# Designing a minibinder for a YbjN domain-containing protein

The target is a YbjN domain-containing protein from Robiginitomaculum sp., possibly just one domain of it. The binder is a helical protein of 71 residues.

Target sequence: MNLEPKLEIDLETSSTWEDPLDEVEQFLSEEQIPFERPSETEIQFSVTGTWCEYPMWFRWLAGPALLQVGLGIDTRVPENRRSDVADLVVQINERLLVGHFDMWSGDRTLVFRHGQLFEAGQAIREPLIRKMSAAATEAAEYLVPALNFLLWSDKTVNQAVEAAMFDTVGEA

Starting binder: SREKSIKFMLSTLEQLKEIAEKHPEFKEEYEKRKKEVDKFFDNGGKDDDELDELLVETFQALLRAKKKLNQ

The predicted pose of the binder on its target:
């Protein structure tokens, strides 16, 4: 159900389906973050984090009314480390309130994803977009130091978690 | 191997050095970590428990510095 051409366009931002990716563009413009819009359903950008740059995207799937944020970790997991990194991912995901990481089987890259479903008439506004982006980047900030410690030292997953997350209750 | 952990510790220390060169407020932390790592090698560099402790401490110093810069 699209907007009547005459009335709702100018004054109503929250009571009709507006393209949520316009809110994503507003967020990115306010943060002065360059972005690309490769399709009507996807925006791609990058955020500089503490450890590295994070490629990110938002996708809007109008059918299910789903807004998804995604973030990739530019570290490729070596095949012989797959099991250790999978264990780390499970331990990190346990600590996340929003979203999760997966390891994509094709190239063993780590990807964060979170999707929110909406009902007709719900407003999808820039502050929510900002929170979804923050959730993704905060999750990456949690994972990446532990991942680096694990991959670049000779230590265990538990030691990497402990080293990267000093406030973990003293499990060795 | 322990060689891998030593290389990681030294790489971590180098990153902290680069931060301290750009942001003098981290110079004291870098010099403290550098002194402890140098002492480890001066003492022969064979104590695995000391290596593990220095690896974690140096890594956490870098973590703290990067987080402060990102605020």
């Amino acid at each position: 159900m699209n907007l009547e051409p005459k009335l709702e366009i100018d004054l109503e931002t929250s009571s009709t389906w507006e393209d949520p990716l316009d809110e994503v563009e507003q967020f990115l413009s306010e943060e002065q973050i360059p972005f690309e819009r490769p399709s009507e359903t996807e925006i791609q950008f990058s955020v500089t984090g503490t450890w590295c740059e994070y490629p990110m995207w938002f996708r809007w799937l109008a059918g299910p009314a789903l807004l998804q944020v995604g973030l990739g970790i530019d570290t490729r997991v070596p095949e012989n480390r797959r099991s250790d990194v999978a264990d780390l991912v499970v331990q990190i995901n346990e600590r996340l309130l929003v979203g999760h990481f997966d390891m994509w089987s094709g190239d063993r890259t780590l990807v964060f994803r979170h999707g929110q479903l909406f009902e007709a008439g719900q407003a999808i506004r820039e502050p929510l977009i900002r929170k979804m982006s923050a959730a993704a980047t905060e999750a990456a900030e949690y994972l990446v130091p532990a991942l680096n410690f694990l991959l670049w030292s000779d230590k265990t997953v538990n030691q990497a978690v402990e080293a990267a997350m000093f406030d973990t209750v003293g499990e060795a | 191997s322990r060689e891998k952990s030593i290389k990681f510790m030294l790489s971590t220390l180098e990153q902290l050095k680069e931060i301290a060169e750009k942001h003098p407020e981290f110079k004291e932390e870098y010099e403290k970590r550098k002194k402890e790592v140098d002492k480890f090698f001066d003492n022969g560099g064979k104590d695995d428990d000391e290596l593990d402790e220095l690896l974690v401490e140096t890594f956490q110093a870098l973590l703290r510095a990067k987080k402060k810069l990102n605020q």

The site combines a largely nonpolar helical surface, including target Pro145, Phe149, Trp152 and Ala163, with loops carrying Thr50, Trp51, Asp154, Lys155 and Phe166. The binder meets it with its first and third helices.

All structures here are computed, and every outcome is a prediction drawn from a modeled interface rather than a measurement. Each variant is made from, and compared with, the best design so far, called the parent sequence.

## 1. Val56→Leu

With Val56→Leu in the binder's third helix, is binding tightened or loosened?

Prediction: Loosened, by the look of it. Valine rests against target Phe149 and Ala163, whereas leucine reaches only Ala163. Both are hydrophobic, so the problem is probably shape: leucine branches farther from the backbone and seems to fit this spot less well. Val56 stays.

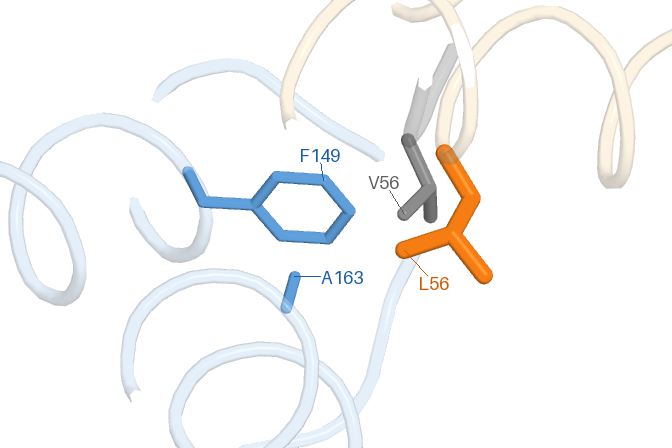
Val56→Leu beside target Phe149 and Ala163, with the old side chain gray, the new one orange and target residues blue. The close-ups each come from a single predicted structure, whose polar contacts are dashed; only those that persist from model to model count as bonds in the text.

## 2. Ser1→Val and Lys66→Tyr

Could Ser1→Val and Lys66→Tyr cost the binder some of its grip?

Prediction: Yes, the modeled grip loosens sharply. In the parent sequence, Ser1 at the binder's tip only grazes target Asp154. Lys66, in the third helix, hydrogen-bonds to the backbone of target Thr50 and lies against Thr50 and Trp51. The variant cannot be placed reliably on the target, so there are no new contacts to interpret. Lys66 has more to lose, but the two changes cannot be separated, and both are dropped.

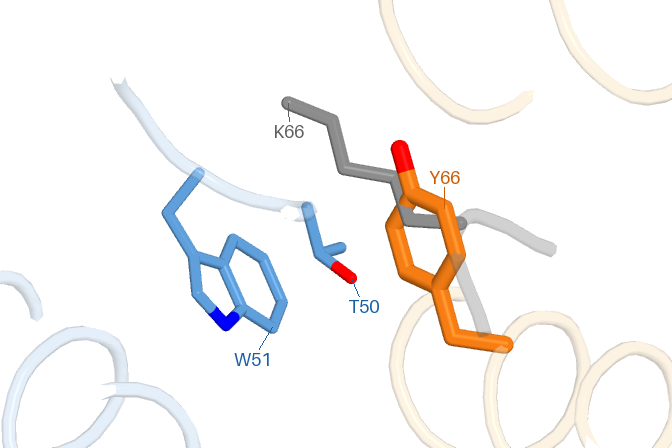
Lys66→Tyr near target Thr50 and Trp51.

## 3. Leu55→Pro and Lys66→Gln

Hypothetically, would Leu55→Pro with Lys66→Gln make binding worse or better?

Prediction: Much worse. Again, no dependable bound arrangement emerges. Leu55 normally contacts target Phe149 and Lys155 from within the third helix, which proline, lacking a backbone NH, could distort. Glutamine also gives up the charge and reach that Lys66 brings to the Thr50 loop. Either could be responsible, and neither is kept.

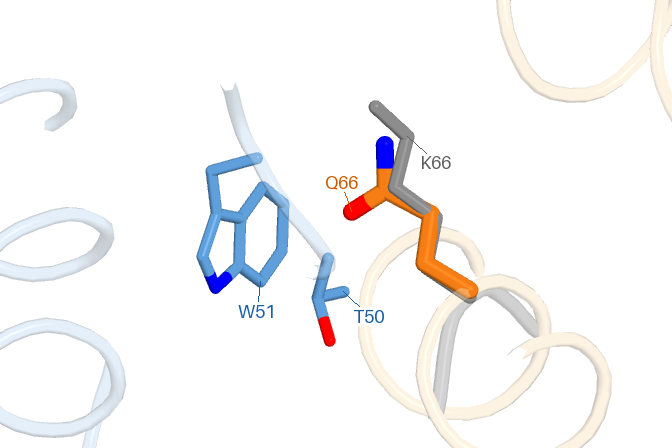
Lys66→Gln near target Thr50 and Trp51, with the variant superimposed on the parent sequence's pose.

## 4. Phe59→Tyr

Is Phe59→Tyr, midway along the third helix, worth making?

Prediction: Probably, yes. A gain in binding is expected. Phenylalanine sits against target Pro145, Phe149, Ala163 and Ala164. Tyrosine keeps the first two contacts, gives up the alanines and adds a hydrogen bond to the Pro145 backbone. Binder Lys67 also settles against target Trp51.

The new hydroxyl likely finds a backbone carbonyl within this mostly nonpolar patch, anchoring the ring. Tyr59 joins the parent sequence.

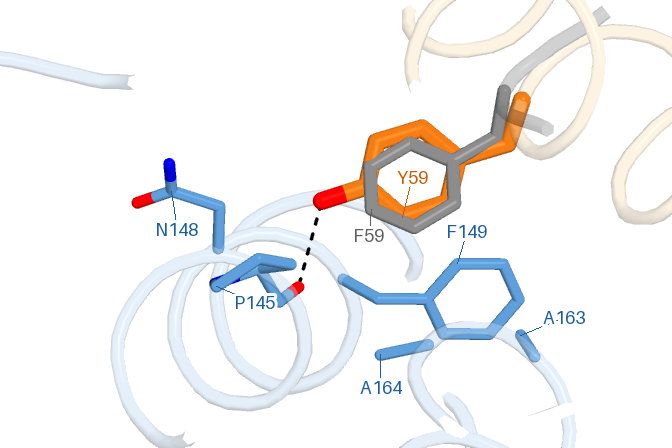
Phe59→Tyr among target Pro145, Asn148, Phe149, Ala163 and Ala164.

## 5. Glu25→Gln and Asn70→Phe

Do Glu25→Gln and Asn70→Phe tighten binding or loosen it?

Prediction: They appear to tighten it. Position 25, in the second helix, has no lasting target contact either way. At the end of the third helix, Asn70 touches and hydrogen-bonds to target Thr50, while phenylalanine spreads over Thr48, Gly49 and Thr50. Glycine has no side chain, leaving room for a flat ring to approach. That broader contact is the likelier explanation, though it is not tested alone. Both changes carry forward.

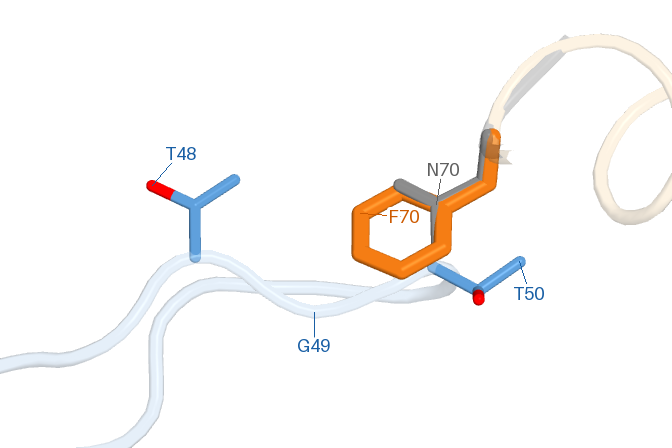
Asn70→Phe against target Thr48, Gly49 and Thr50.

## 6. Gln60→Tyr and Lys67→Tyr

Might Gln60→Tyr and Lys67→Tyr, both in the third helix, cost the binder some grip?

Prediction: Yes, a large loss is expected. Gln60 hydrogen-bonds to the backbone of target Ala163 and touches Phe166, while Lys67 lies on Trp51. With tyrosines in their place, the binder's position becomes uncertain. Two bulky rings may be hard to accommodate, but there are no trustworthy contacts to show it. The parent sequence stands.

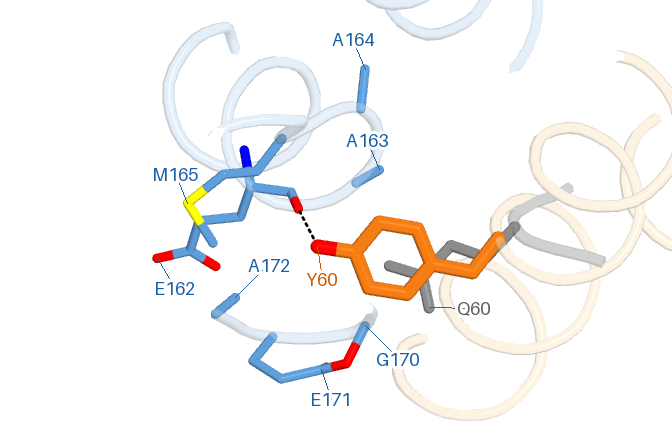
Gln60→Tyr near target Glu162, Ala163, Ala164 and Met165.

## 7. Phe8→Val and Phe70→His

Would Phe8→Val together with Phe70→His make this a worse binder or a better one?

Prediction: Worse. In the first helix, Phe8 spans target Phe149 and Trp152, but valine touches only Trp152. His70 keeps target Gly49 and Thr50 and loses Thr48. Binder Lys4 also trades its contacts with target Leu151 and Trp152 for a salt bridge to Asp154. Smaller side chains cover less surface at both positions, which plausibly explains the decline. Both phenylalanines remain.

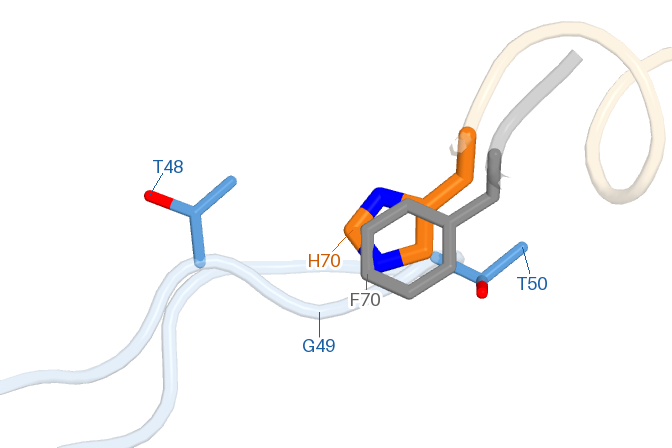
Phe70→His beside target Thr48, Gly49 and Thr50.

## 8. Tyr59→Phe and Phe70→Asn

What about Tyr59→Phe and Phe70→Asn, which restore two starting residues: are they worth it?

Prediction: Probably not; binding is expected to fall steeply. Phe59 regains target Ala163 and Ala164 but loses the hydrogen bond to Pro145. Asn70 exchanges the broad ring contact for a hydrogen bond to Thr50, and binder Lys67 leaves target Trp51. Gln25 is still present, so it seems unable to sustain the earlier gains by itself. Tyr59 and Phe70 stay.

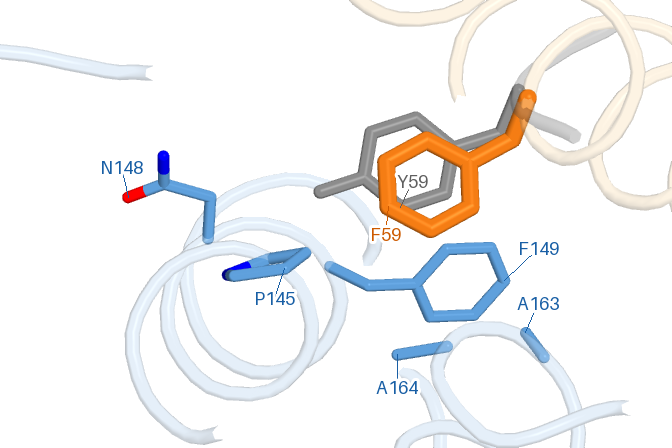
Tyr59→Phe among target Pro145, Phe149, Ala163 and Ala164.

## 9. Gln60→Met

With Gln60→Met alone, is binding tightened or loosened?

Prediction: Greatly loosened, it seems. Methionine is about as long as glutamine but has no amide. It loses the hydrogen bond to target Ala163 and the contact with Phe166, merely brushing Ala163. The binder's first helix also loses contacts with target Ser153 and Asp154. Glutamine's combination of polarity and fit probably helps seat the binder, and Gln60 is retained.

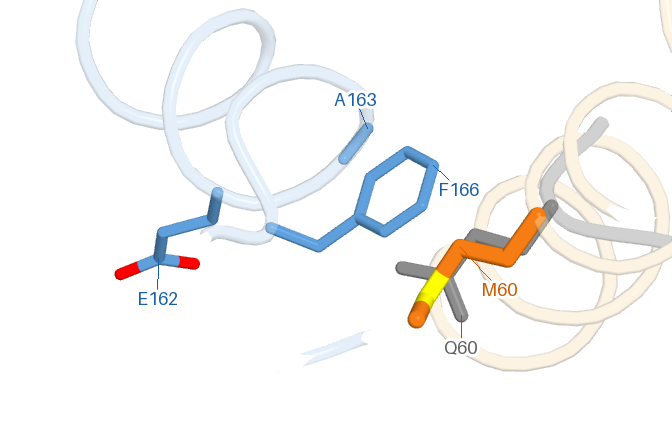
Gln60→Met near target Glu162, Ala163 and Phe166.

## 10. Ser5→Ala

Could Ser5→Ala, in the first helix, weaken the binder's hold?

Prediction: No, the modeled hold stays about as before. Serine hydrogen-bonds to both the backbone and side chain of target Asp154, while alanine only skims Ser153 and Lys155. Binder Lys4 shifts from target Ser153 to Asp154, and Phe8 picks up Ser153. These adjustments may compensate, or serine's bonds may offer little over bonds to water. With no gain, Ser5 stays in the parent sequence.

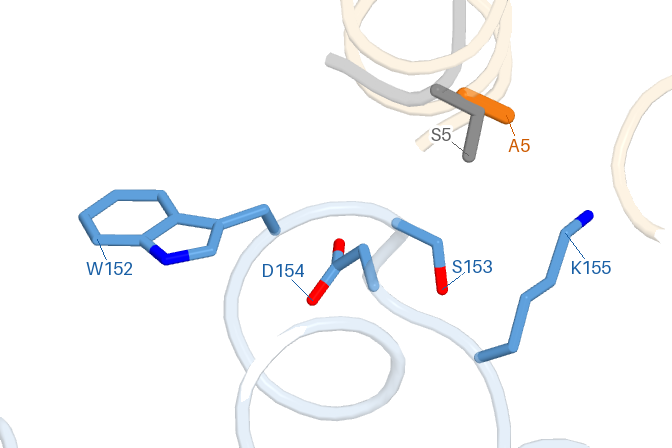
Ser5→Ala beside target Trp152, Ser153, Asp154 and Lys155.

## 11. Leu55→Glu and Phe70→Asp

Suppose the binder takes Leu55→Glu and Phe70→Asp: would it bind worse or better?

Prediction: Worse. Glu55 keeps leucine's contact with target Phe149 and adds a hydrogen bond to Ser153 and a salt bridge to Lys155. Asp70 hydrogen-bonds to target Thr50, but gives up Thr48 and Gly49 and sits near the similarly charged Glu141. Repulsion, lost packing and the cost of stripping water from charges may outweigh the new bonds. Glu55's own effect is unknown, and neither change is kept.

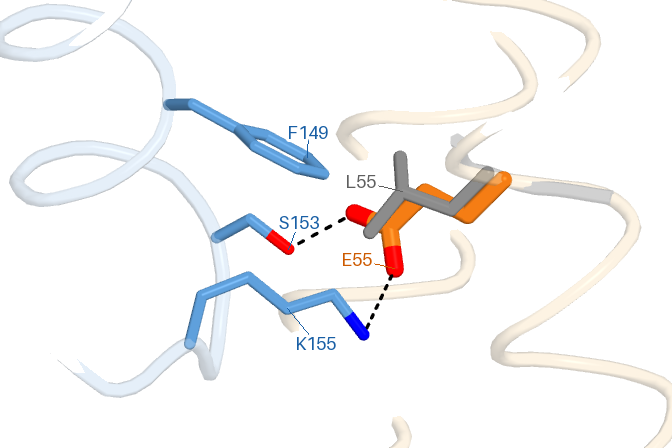
Leu55→Glu near target Phe149, Ser153 and Lys155.

## 12. Gln60→Trp and Phe70→Asn

Would Gln60→Trp with Phe70→Asn be worthwhile?

Prediction: Probably not; a large drop in binding is expected. Like glutamine, tryptophan hydrogen-bonds to the backbone of target Ala163 and touches Phe166, and it adds packing on Ala163. Its contacts therefore do not explain the drop. Asn70 holds only target Thr50, and the first helix rearranges around Ser153 and Asp154. Losing the ring at 70 may contribute, but so may tryptophan's bulk. Both changes are discarded.

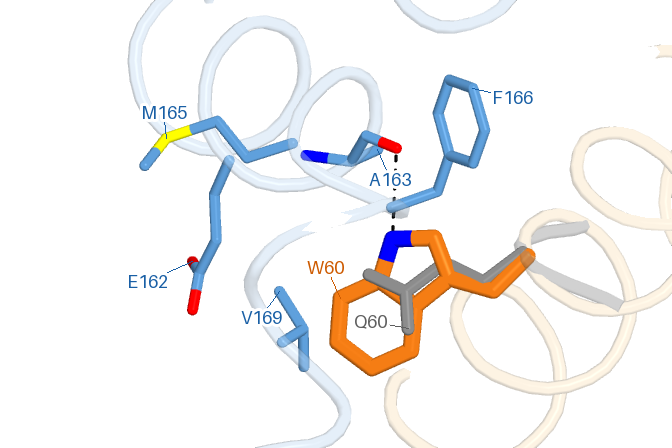
Gln60→Trp near target Glu162, Ala163, Met165 and Phe166.

## 13. Asp52→Glu and Leu63→Ala

With Asp52→Glu and Leu63→Ala in the third helix, does binding tighten or loosen?

Prediction: It looks much looser. Asp52 forms a salt bridge with target Lys155; the longer glutamate only leans on that lysine and hydrogen-bonds to Gln159. Leu63 fills the space among target Trp51, Pro145, Ala164 and Phe166, whereas alanine reaches just Trp51 and Phe166. Binder Lys67 loses Trp51 too. A broken ion pair and an underfilled hydrophobic space could each matter, and the parent sequence is unchanged.

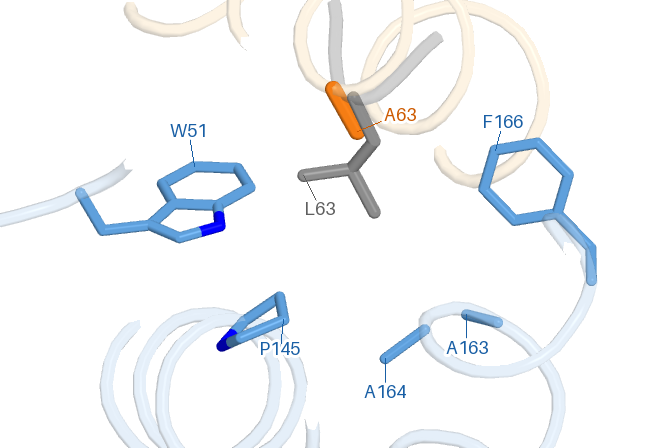
Leu63→Ala among target Trp51, Pro145, Ala164 and Phe166.

## 14. Lys4→Arg and Phe8→Arg

Could Lys4→Arg and Phe8→Arg cost the first helix its purchase on the target?

Prediction: Yes, the computed grip weakens severely. Lys4, despite lying near the positive target Arg81, hydrogen-bonds to the Leu151 backbone and rests on Trp152 and Ser153. Arg4 makes only glancing contact with Trp152 and Asp154. Arg8 touches Trp152 and bonds to its backbone but loses Phe149, and binder Ser5 lets go of Asp154. A charged group is probably a poor substitute for a ring on this aromatic patch, although Arg4 may share the blame. Neither is adopted.

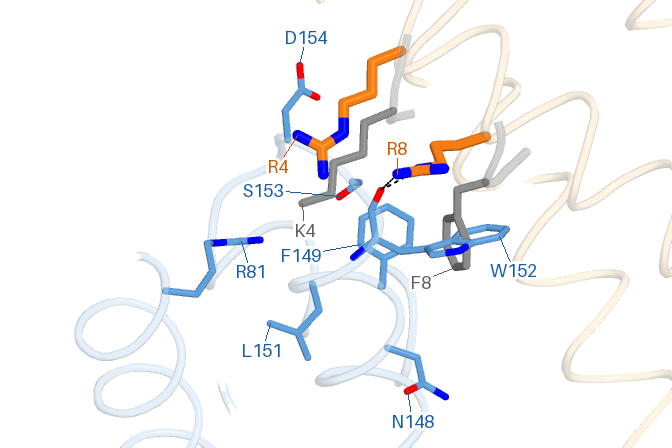
Lys4→Arg and Phe8→Arg near target Arg81, Phe149, Leu151, Trp152 and Asp154.

## 15. Ser5→Asp and Asp42→Ala

Hypothetically, would Ser5→Asp with Asp42→Ala leave binding worse or better?

Prediction: Better. Asp5 keeps serine's hydrogen bond to the backbone of target Asp154 and swaps the side-chain bond for a salt bridge with Lys155. Binder Lys4 and Phe8 gain contacts with target Ser153, while Leu55 loses Lys155. Position 42, in the second helix, makes no sustained contact before or after.

Since alanine at position 5 makes little difference, the added charge pairing is a plausible cause, though an indirect effect of Ala42 cannot be excluded. Both changes are kept.

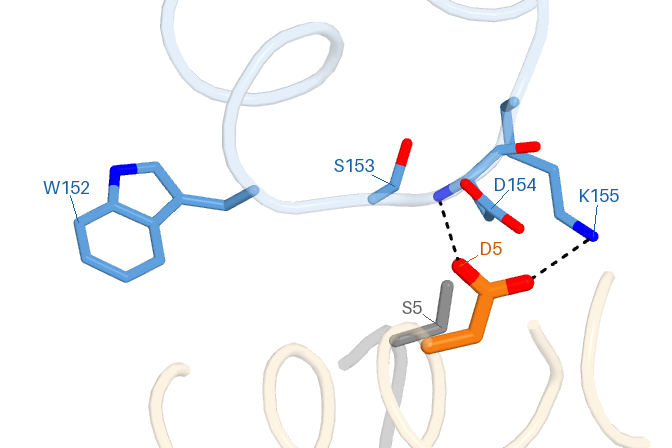
Ser5→Asp beside target Trp152, Ser153, Asp154 and Lys155.

## The resulting design

Variant 15 is the best overall, carrying Ser5→Asp, Glu25→Gln, Asp42→Ala, Phe59→Tyr and Asn70→Phe. Its interface is modeled with confidence, and it is predicted to bind far better than the starting design.

Final binder: SREKDIKFMLSTLEQLKEIAEKHPQFKEEYEKRKKEVDKFFANGGKDDDELDELLVETYQALLRAKKKLFQ

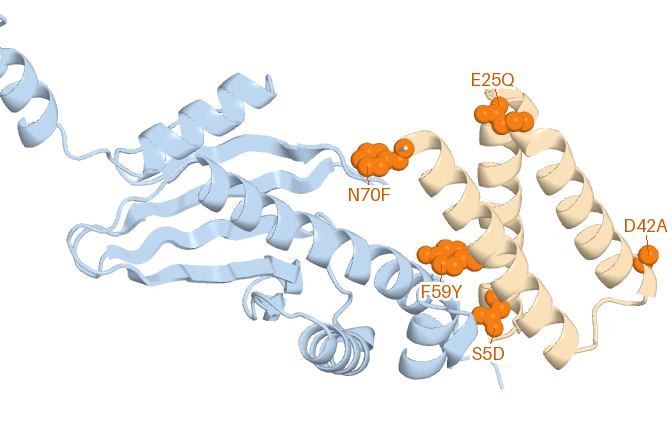
The final complex, with the target pale blue, the binder pale orange and side chains that differ from the start as orange spheres.

## What this target wants

The predictions favor a well-fitted hydrophobic center. Binder Phe8, Leu55, Val56 and Tyr59 surround target Phe149, and Leu63 meets Trp51 and Pro145. Position 59 prefers a ring that can also hydrogen-bond to the Pro145 backbone, and position 56 prefers compact valine to leucine. At 70, they favor a large nonpolar ring across target Thr48, Gly49 and Thr50.

Around that center, they favor Gln60 reaching the target's Ala163 backbone, acidic residues at 5 and 52 paired with target Lys155, Lys4 along the backbone of Leu151 and Ser153, and Lys66 and Lys67 against Trp51.

They argue most directly against leucine at 56 and methionine at 60. Paired changes also counsel against shrinking 8 or 63, putting a charge at 8, placing polar residues at 70, replacing the contacting lysines or introducing proline into the third helix. In these models, a new hydrogen bond or salt bridge does not reliably repay lost packing.